# Shaping a nanobody against a Dictyoglomus YvlB protein

The target is a YvlB N-terminal domain-containing protein from Dictyoglomus, possibly a single domain of it.

Target sequence: MKEERYKILKLVEEGRIKADEAEELIKTLEETSKKEKRYLRVNVIENGKNIVNINVPLSLLKWGLKFANTYAEKYGEKVEISPEEIENLVNDPDFRGKLVDINTPEDNVQVIIEIV

Starting nanobody (VHH) sequence: EVQLQASGGGLVQAGGSLRLSCAASRSISTAKELGWYRQAPGKQRELVASISITRKTNYPDSVKGRFAISRDNAENTVYLQMNSLKPEDTAVYYCNTRFFNGKEFWGQGTQVTVSS

This is the structural model for those sequences.
């Protein structure tokens, strides 16, 4: 199985994230405590192809939402979450589920953010 | 687009109970917040209950302890249990959904009338 580090580096190669973003994501992957058992799943599907499919530590929730918002804004959508809402999601250790499921059929794009 | 259909209102004597239902035309599992609001004639619409995606609830003092909101993501329905009803609870009750993409949807109201 390929490591999430490889997936992040592929996203840089494809121009979907910047190198400094990738460095921070990889650093967080290496530093994540085993006590946190949940992950943030980020998926972007364009024209039926899953062009982003990564699982990152839940501590990157703010980054994941900002990343999804970048794609959403490209298609006239947005992702909005307050610091309080982020804290509530992180502090509920049993919560799992989708936070974002933006579907733009006219552009054939779907953006999904999920706590798994 | 999410369409919301509120039901369960009616005429009830003071001290009685009603349960309101709000059926959504699409999944509410990604809704960051679901709420019930009410508006009496000549008054501003006011929040009476909200429930977050992590099931954290909020109530104004005027209904706290008497009203209970719940969400059933599997049935795409949000409920408001209203107990110990008072004549001042008479209003049109509206359900509302808010999503992390900034979109907000309102249902048609259901009339609640509490007689003395």
């Amino acid at each position: 199985m390929k490591e999430e580090r490889y997936k992040i580096l592929k996203l840089v190669e494809e121009g979907r994230i910047k190198a400094d973003e990738a460095e921070e994501l990889i650093k967080t992957l290496e530093e994540t405590s085993k006590k946190e058992k949940r992950y943030l799943r980020v998926n972007v599907i364009e024209n039926g192809k899953n062009i982003v499919n990564i699982n990152v530590p839940l501590s990157l929730l703010k980054w994941g939402l900002k990343f999804a918002n970048t794609y959403a804004e490209k298609y006239g959508e947005k992702v909005e979450i307050s610091p309080e809402e982020i804290e509530n999601l992180v502090n509920d250790p049993d919560f799992r589920g989708k936070l974002v499921d933006i579907n733009t059929p006219e552009d054939n794009v779907q953006v999904i953010i999920e706590i798994v | 687009e999410v369409q919301l259909q509120a039901s369960g209102g009616g005429l009830v004597q003071a001290g009685g109970s009603l349960r309101l239902s709000c059926a959504a035309s699409r999944s509410i599992s990604t809704a960051k917040e679901l709420g019930w609001y009410r508006q009496a004639p000549g008054k501003q619409r006011e929040l009476v209950a909200s429930i977050s995606i992590t099931r954290k609830t909020n109530y104004p003092d005027s209904v706290k302890g008497r009203f209970a909101i719940s969400r059933d993501n599997a049935e795409n329905t949000v409920y408001l249990q209203m107990n110990s009803l008072k004549p001042e609870d008479t209003a049109v009750y509206y359900c509302n959904t808010r999503f992390f993409n900034g979109k907000e949807f309102w249902g048609q109201g259901t009339q609640v009338t509490v007689s003395s």

Residues are numbered sequentially along each chain, without an antibody numbering scheme. All structures and binding effects here are computed, and none has been tested experimentally.

The site on the target spans loop residues (Glu77 to Ile81, Asp92, Phe95), helical residues (Glu85, Asn88, Leu89) and a strand (Lys98 to Ile102). The starting nanobody, our first lead, meets it with CDR1, CDR2 and CDR3.

## Design 1: Phe100→Trp

Phe100→Trp is predicted to destabilize the complex. In the current lead, this CDR3 phenylalanine rests against target Ile81 and Leu99, while its backbone hydrogen-bonds to that of target Glu80. The variant cannot be placed reliably, perhaps because the larger indole does not fit this hydrophobic spot.

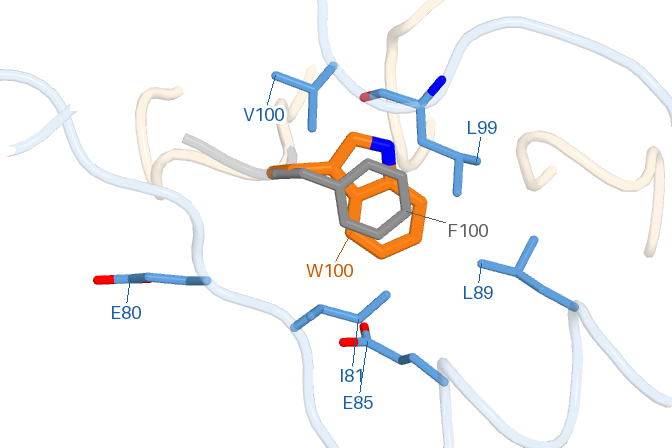
Phe100→Trp near target Glu80, Ile81 and Leu99, with the old side chain in gray, the new one in orange and target residues in blue. Only one of the repeated predictions is pictured each time, with dashes for its possible hydrogen bonds; the discussion ignores those that don't recur across predictions.

## Design 2: Phe100→Ser

With Phe100→Ser, the nanobody is expected to be a weaker binder. Its position on the target becomes uncertain. Serine could still offer a backbone hydrogen bond, but it is probably too small and polar to cover target Ile81 and Leu99.

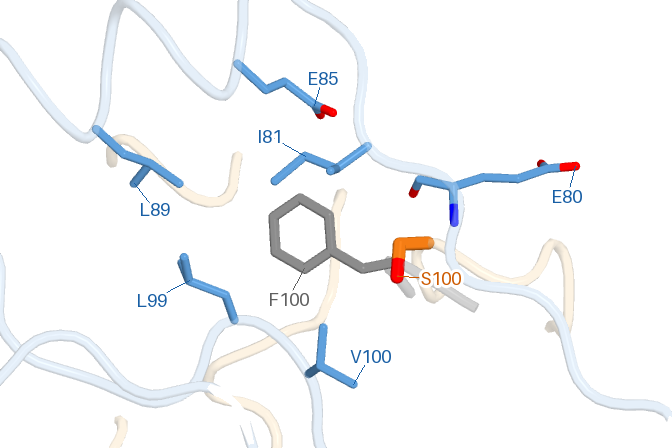
Phe100→Ser near target Glu80, Ile81 and Leu99.

## Design 3: Ile53→Phe + Thr54→Tyr

Ile53→Phe + Thr54→Tyr is predicted to destabilize the complex. Both original CDR2 residues touch target Phe95, and Thr54 also meets target Leu89 and Asp92. No dependable binding arrangement emerges. Adjacent rings may crowd this patch, though either swap could be responsible.

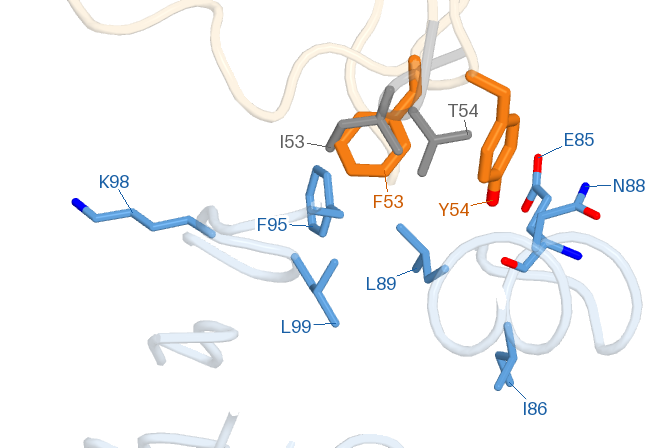
Ile53→Phe + Thr54→Tyr near target Leu89 and Phe95.

## Design 4: Thr54→Leu + Gly102→Arg

A weaker binder is expected from Thr54→Leu + Gly102→Arg. Leucine removes the hydroxyl beside target Asp92, while arginine adds bulk and charge where CDR3 only grazes target Lys78 and Glu80. The resulting model is too uncertain to separate their effects.

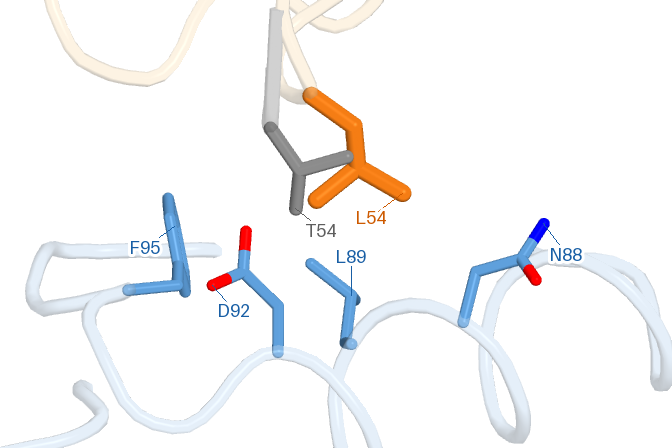
Thr54→Leu near target Leu89, Asp92 and Phe95.

## Design 5: Ile53→Tyr + Phe100→Arg

Together, Ile53→Tyr + Phe100→Arg are predicted to destabilize the complex. The swaps disturb hydrophobic contacts with target Phe95 and with target Ile81 and Leu99, and the placement is unreliable. Burying arginine's charge could be costly, but the tyrosine may contribute too.

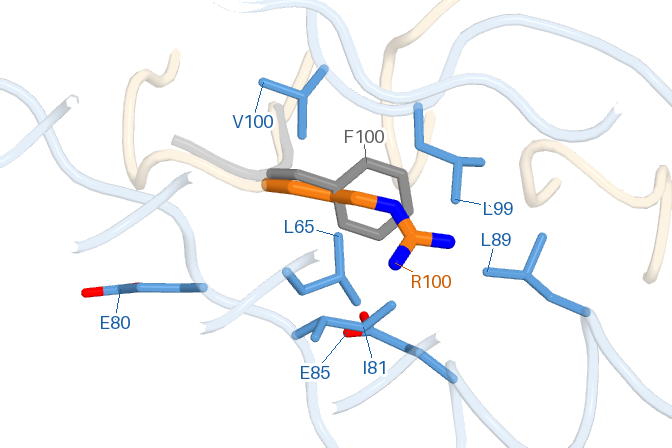
Phe100→Arg, overlaid on the earlier design's pose, near target Ile81 and Leu99.

## Design 6: Thr30→Phe + Lys56→Arg

Thr30→Phe + Lys56→Arg is expected to give a stronger binder and becomes the current lead. In CDR1, Thr30 reaches only target Lys98, whereas phenylalanine extends along the strand to target Leu99 and Asp101. In CDR2, Arg56 settles against target Asn88, which lysine merely brushes. Broader packing plausibly explains the gain, though neither swap is isolated here.

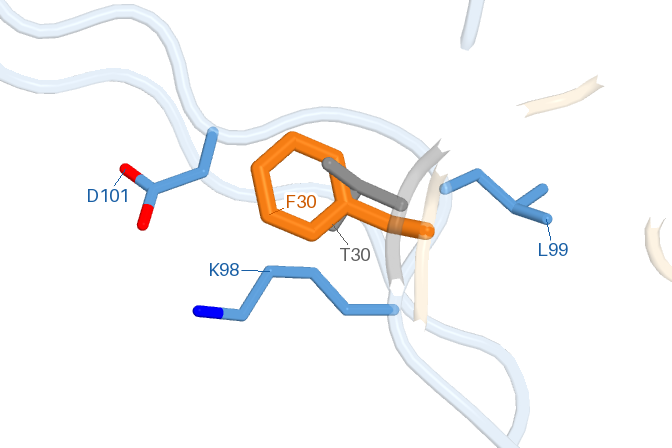
Thr30→Phe near target Lys98, Leu99 and Asp101.

## Design 7: Ser29→Tyr + Phe100→Leu

Ser29→Tyr + Phe100→Leu is predicted to destabilize the complex severely. In the current lead, Ser29 of CDR1 skims target Lys98, and Phe100 contacts target Ile81, Glu85 and Leu99. The variant has no well-defined placement. Leucine may be a poor substitute for a flat ring, or tyrosine may crowd CDR1.

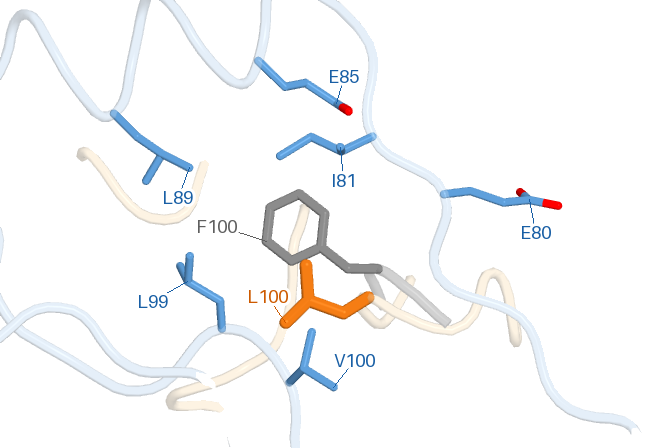
Phe100→Leu, overlaid on the earlier design's pose, near target Ile81, Glu85 and Leu99.

## Design 8: Lys32→Ser + Ile53→Tyr

The design with Lys32→Ser + Ile53→Tyr is expected to be a much weaker binder. Serine cannot make the salt bridge from CDR1 Lys32 to target Glu85, and tyrosine adds bulk beside target Phe95. Either could explain why the nanobody no longer docks convincingly.

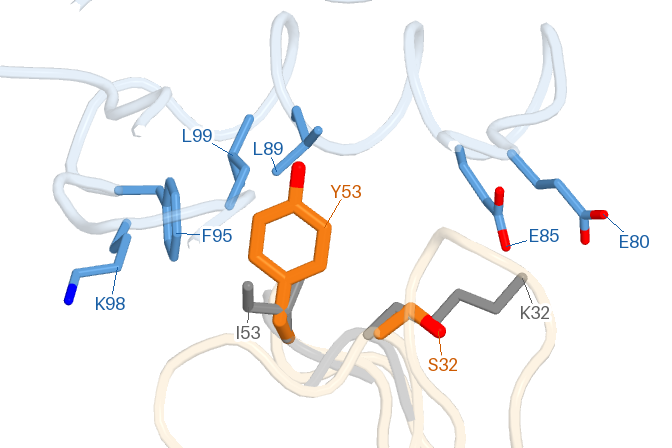
Lys32→Ser + Ile53→Tyr, overlaid on the earlier design's pose, near target Glu85 and Phe95.

## Design 9: Lys32→Val + Arg56→Lys

Lys32→Val + Arg56→Lys is predicted to destabilize the complex greatly. Valine removes the charge paired with target Glu85, while lysine shortens the side chain facing target Asn88. No trustworthy pose remains. The salt bridge is the likelier loss, since the starting design docks with Lys56.

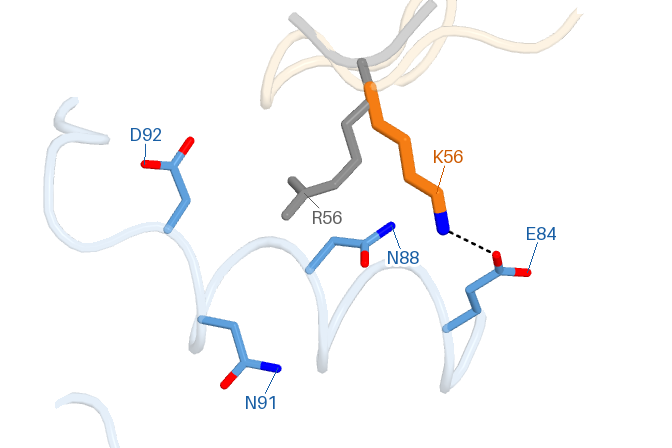
Arg56→Lys near target Asn88 and Asp92.

## Design 10: Phe30→Ser

Phe30→Ser is expected to make a weaker binder. Serine keeps the contact with target Lys98 but loses target Leu99 and Asp101. This single swap supports the idea that a large side chain at binder position 30 helps by covering the strand.

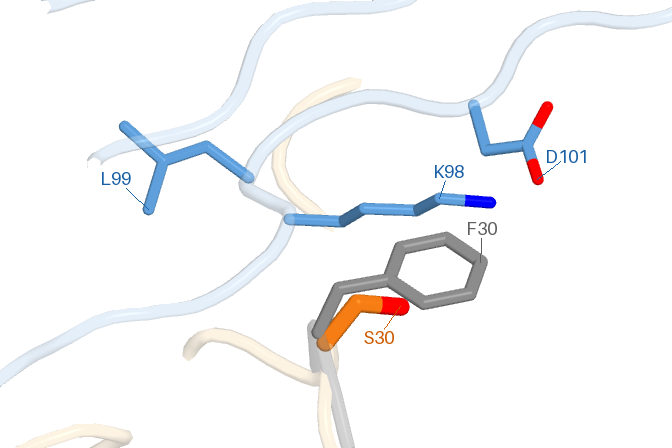
Phe30→Ser near target Lys98, Leu99 and Asp101.

## Design 11: Gly102→Arg

On its own, Gly102→Arg is predicted to stabilize the complex, making this the current lead. Glycine hardly reaches target Glu80. Arginine forms a salt bridge with it and lies against both it and target Lys78, apparently outweighing repulsion from that lysine. This casts suspicion on Thr54→Leu in design 4, although the background differs.

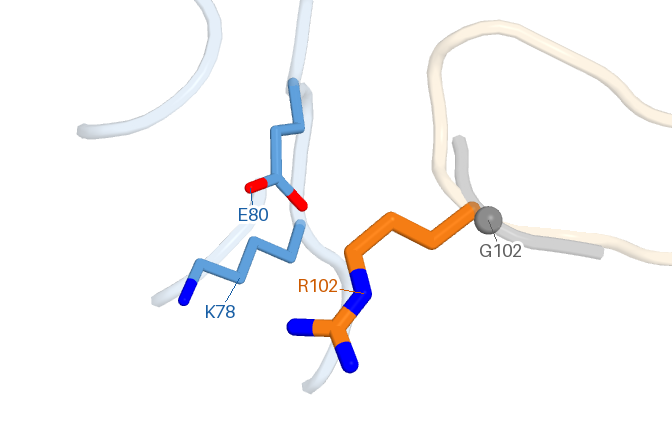
Gly102→Arg near target Lys78 and Glu80.

## Design 12: Phe100→Gln

A much weaker binder is expected with Phe100→Gln. The model no longer settles on a credible pose. A flexible, polar amide probably cannot replace the ring's packing against target Ile81, Glu85 and Leu99.

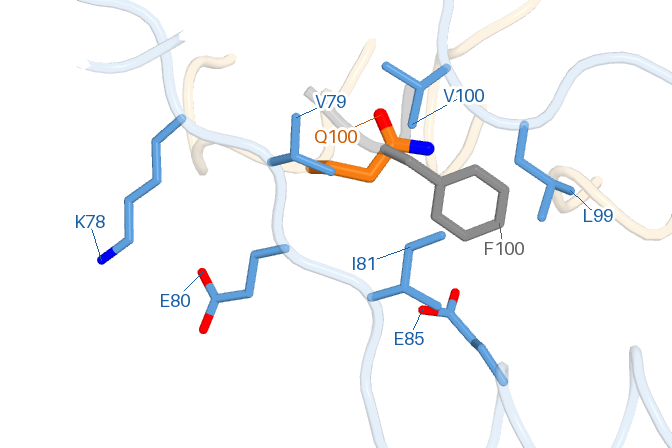
Phe100→Gln near target Ile81, Glu85 and Leu99.

## Design 13: Thr54→His + Arg102→Asn

Thr54→His + Arg102→Asn is predicted to destabilize the complex sharply. Histidine puts a ring where threonine fits against target Leu89 and Phe95, and asparagine gives up the salt bridge to target Glu80. With the placement uncertain, the cost cannot be divided between them.

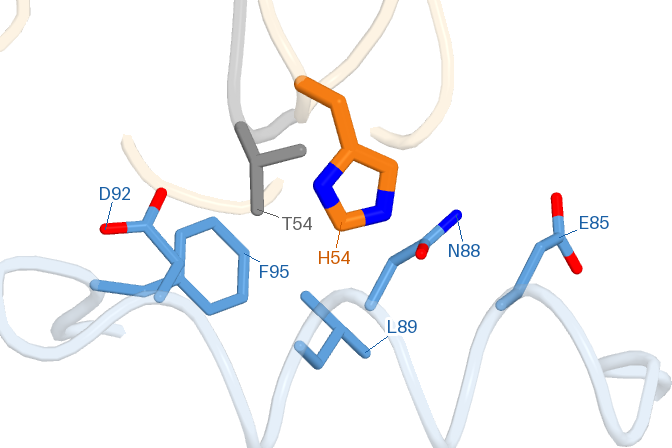
Thr54→His near target Leu89 and Phe95.

## Design 14: Asn101→Thr + Arg102→Leu

With Asn101→Thr + Arg102→Leu, the nanobody is expected to be a stronger binder, and it becomes the current lead. Threonine in CDR3 keeps asparagine's contact with target Ile102. Leucine still lies against target Lys78 and Glu80, shedding both the salt bridge and the like-charge encounter. Packing without repulsion may suit this mixed-charge loop, but threonine could also supply the gain.

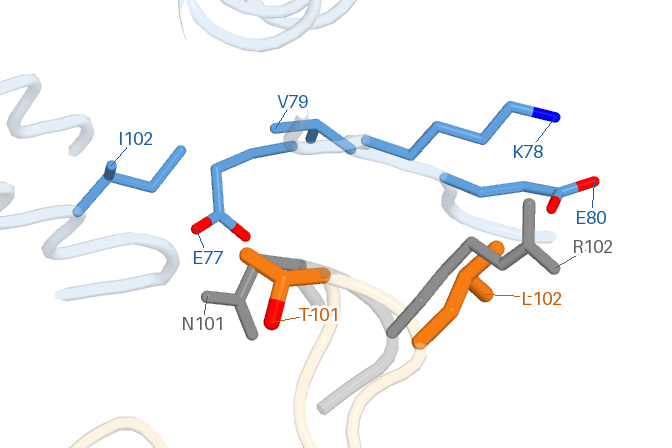
Asn101→Thr + Arg102→Leu near target Lys78, Glu80 and Ile102.

## Design 15: Arg56→Lys

Arg56→Lys leaves predicted binding about the same, so the current lead stays. Lysine trades arginine's packing against target Asn88 for a hydrogen bond to it. This tolerance points toward Lys32→Val as the problem in design 9, and Thr30→Phe as the main benefit in design 6.

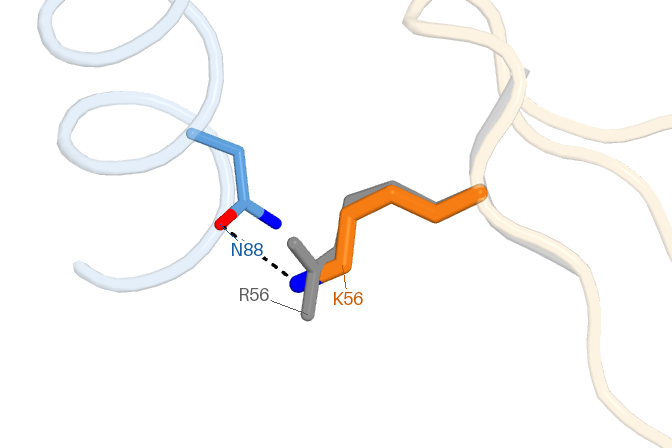
Arg56→Lys beside target Asn88.

## Design 16: Phe100→His + Leu102→Asp

Phe100→His + Leu102→Asp is predicted to destabilize the complex substantially. Histidine retains the backbone bond to target Glu80 and contact with target Ile81 and Leu99, even adding a hydrogen bond to the latter's backbone. However, it loses contact with target Glu85, as does the salt bridge from binder Lys32. Aspartate replaces leucine's packing with a negative charge near target Glu80. Repulsion and lost contacts may both contribute.

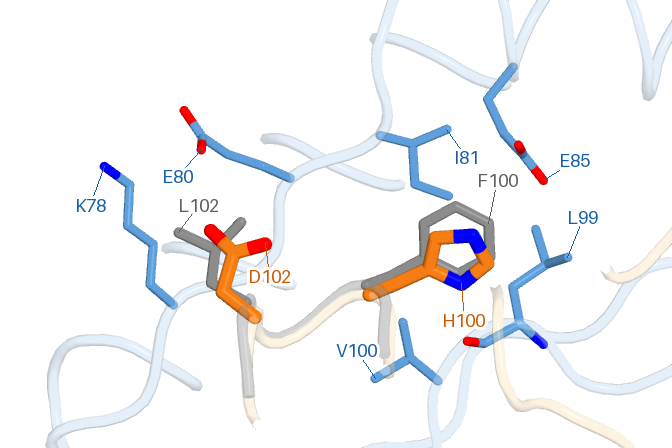
Phe100→His + Leu102→Asp near target Glu80, Ile81, Glu85 and Leu99.

## Design 17: Ile53→Val + Phe100→Arg

Ile53→Val + Phe100→Arg is expected to yield a far weaker binder. Valine trims the side chain touching target Phe95, and arginine brings charge to target Ile81 and Leu99. The docking is unresolved, but the single swaps at binder position 100 make losing phenylalanine the likelier cause.

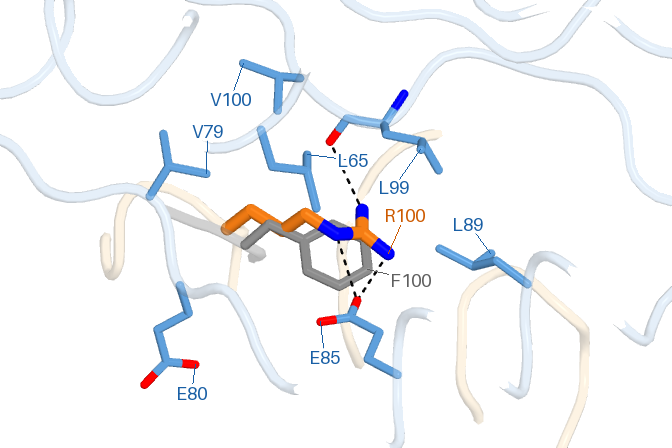
Phe100→Arg near target Glu80, Glu85 and Leu99.

## Design 18: Phe30→Leu

Phe30→Leu makes little difference to the predicted stability of the complex, and the current lead is retained. Leucine holds target Lys98 and Leu99 but gives up the ring's contacts with target Val100 and Asp101, while binder Thr54 regains target Asp92. Since serine loses target Leu99 and fares worse, hydrophobic reach to that residue may matter more than aromaticity.

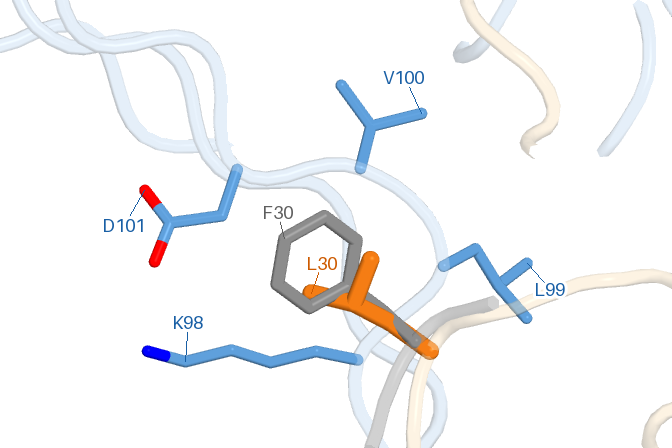
Phe30→Leu near target Lys98, Leu99, Val100 and Asp101.

## What this target wants from a binder

The best overall is design 14, carrying Thr30→Phe + Lys56→Arg + Asn101→Thr + Gly102→Leu relative to the start. It is expected to be a much stronger binder than the starting nanobody, though its modeled interface is only moderately confident.

Final sequence: EVQLQASGGGLVQAGGSLRLSCAASRSISFAKELGWYRQAPGKQRELVASISITRRTNYPDSVKGRFAISRDNAENTVYLQMNSLKPEDTAVYYCNTRFFTLKEFWGQGTQVTVSS

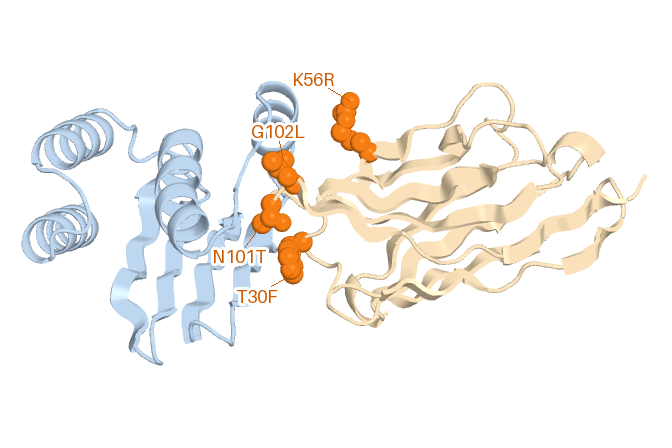
The whole final complex, with the target in pale blue, the binder in pale orange and side chains that differ from the start as orange spheres.

The predictions favor phenylalanine at binder position 100, against target Ile81 and Leu99 and with its backbone bonded to target Glu80. Position 30 suits a large hydrophobic residue, phenylalanine or leucine, along the target strand. Position 102 suits leucine, tested alongside Thr101, or arginine against target Lys78 and Glu80. Position 56 accepts arginine or lysine beside target Asn88.

They also favor keeping binder Lys32 paired with target Glu85, and binder Ile53 and Thr54 on the patch formed by target Phe95 and Leu89, although these positions change only in combined swaps. Binder Lys103 forms a salt bridge with target Glu77, but its importance is untested.

The changes to avoid are replacing Phe100 and shrinking position 30 to serine. With less certainty, the predictions also discourage removing the charge at 32, adding bulk at 53 or 54, and placing an acid at 102 next to target Glu80.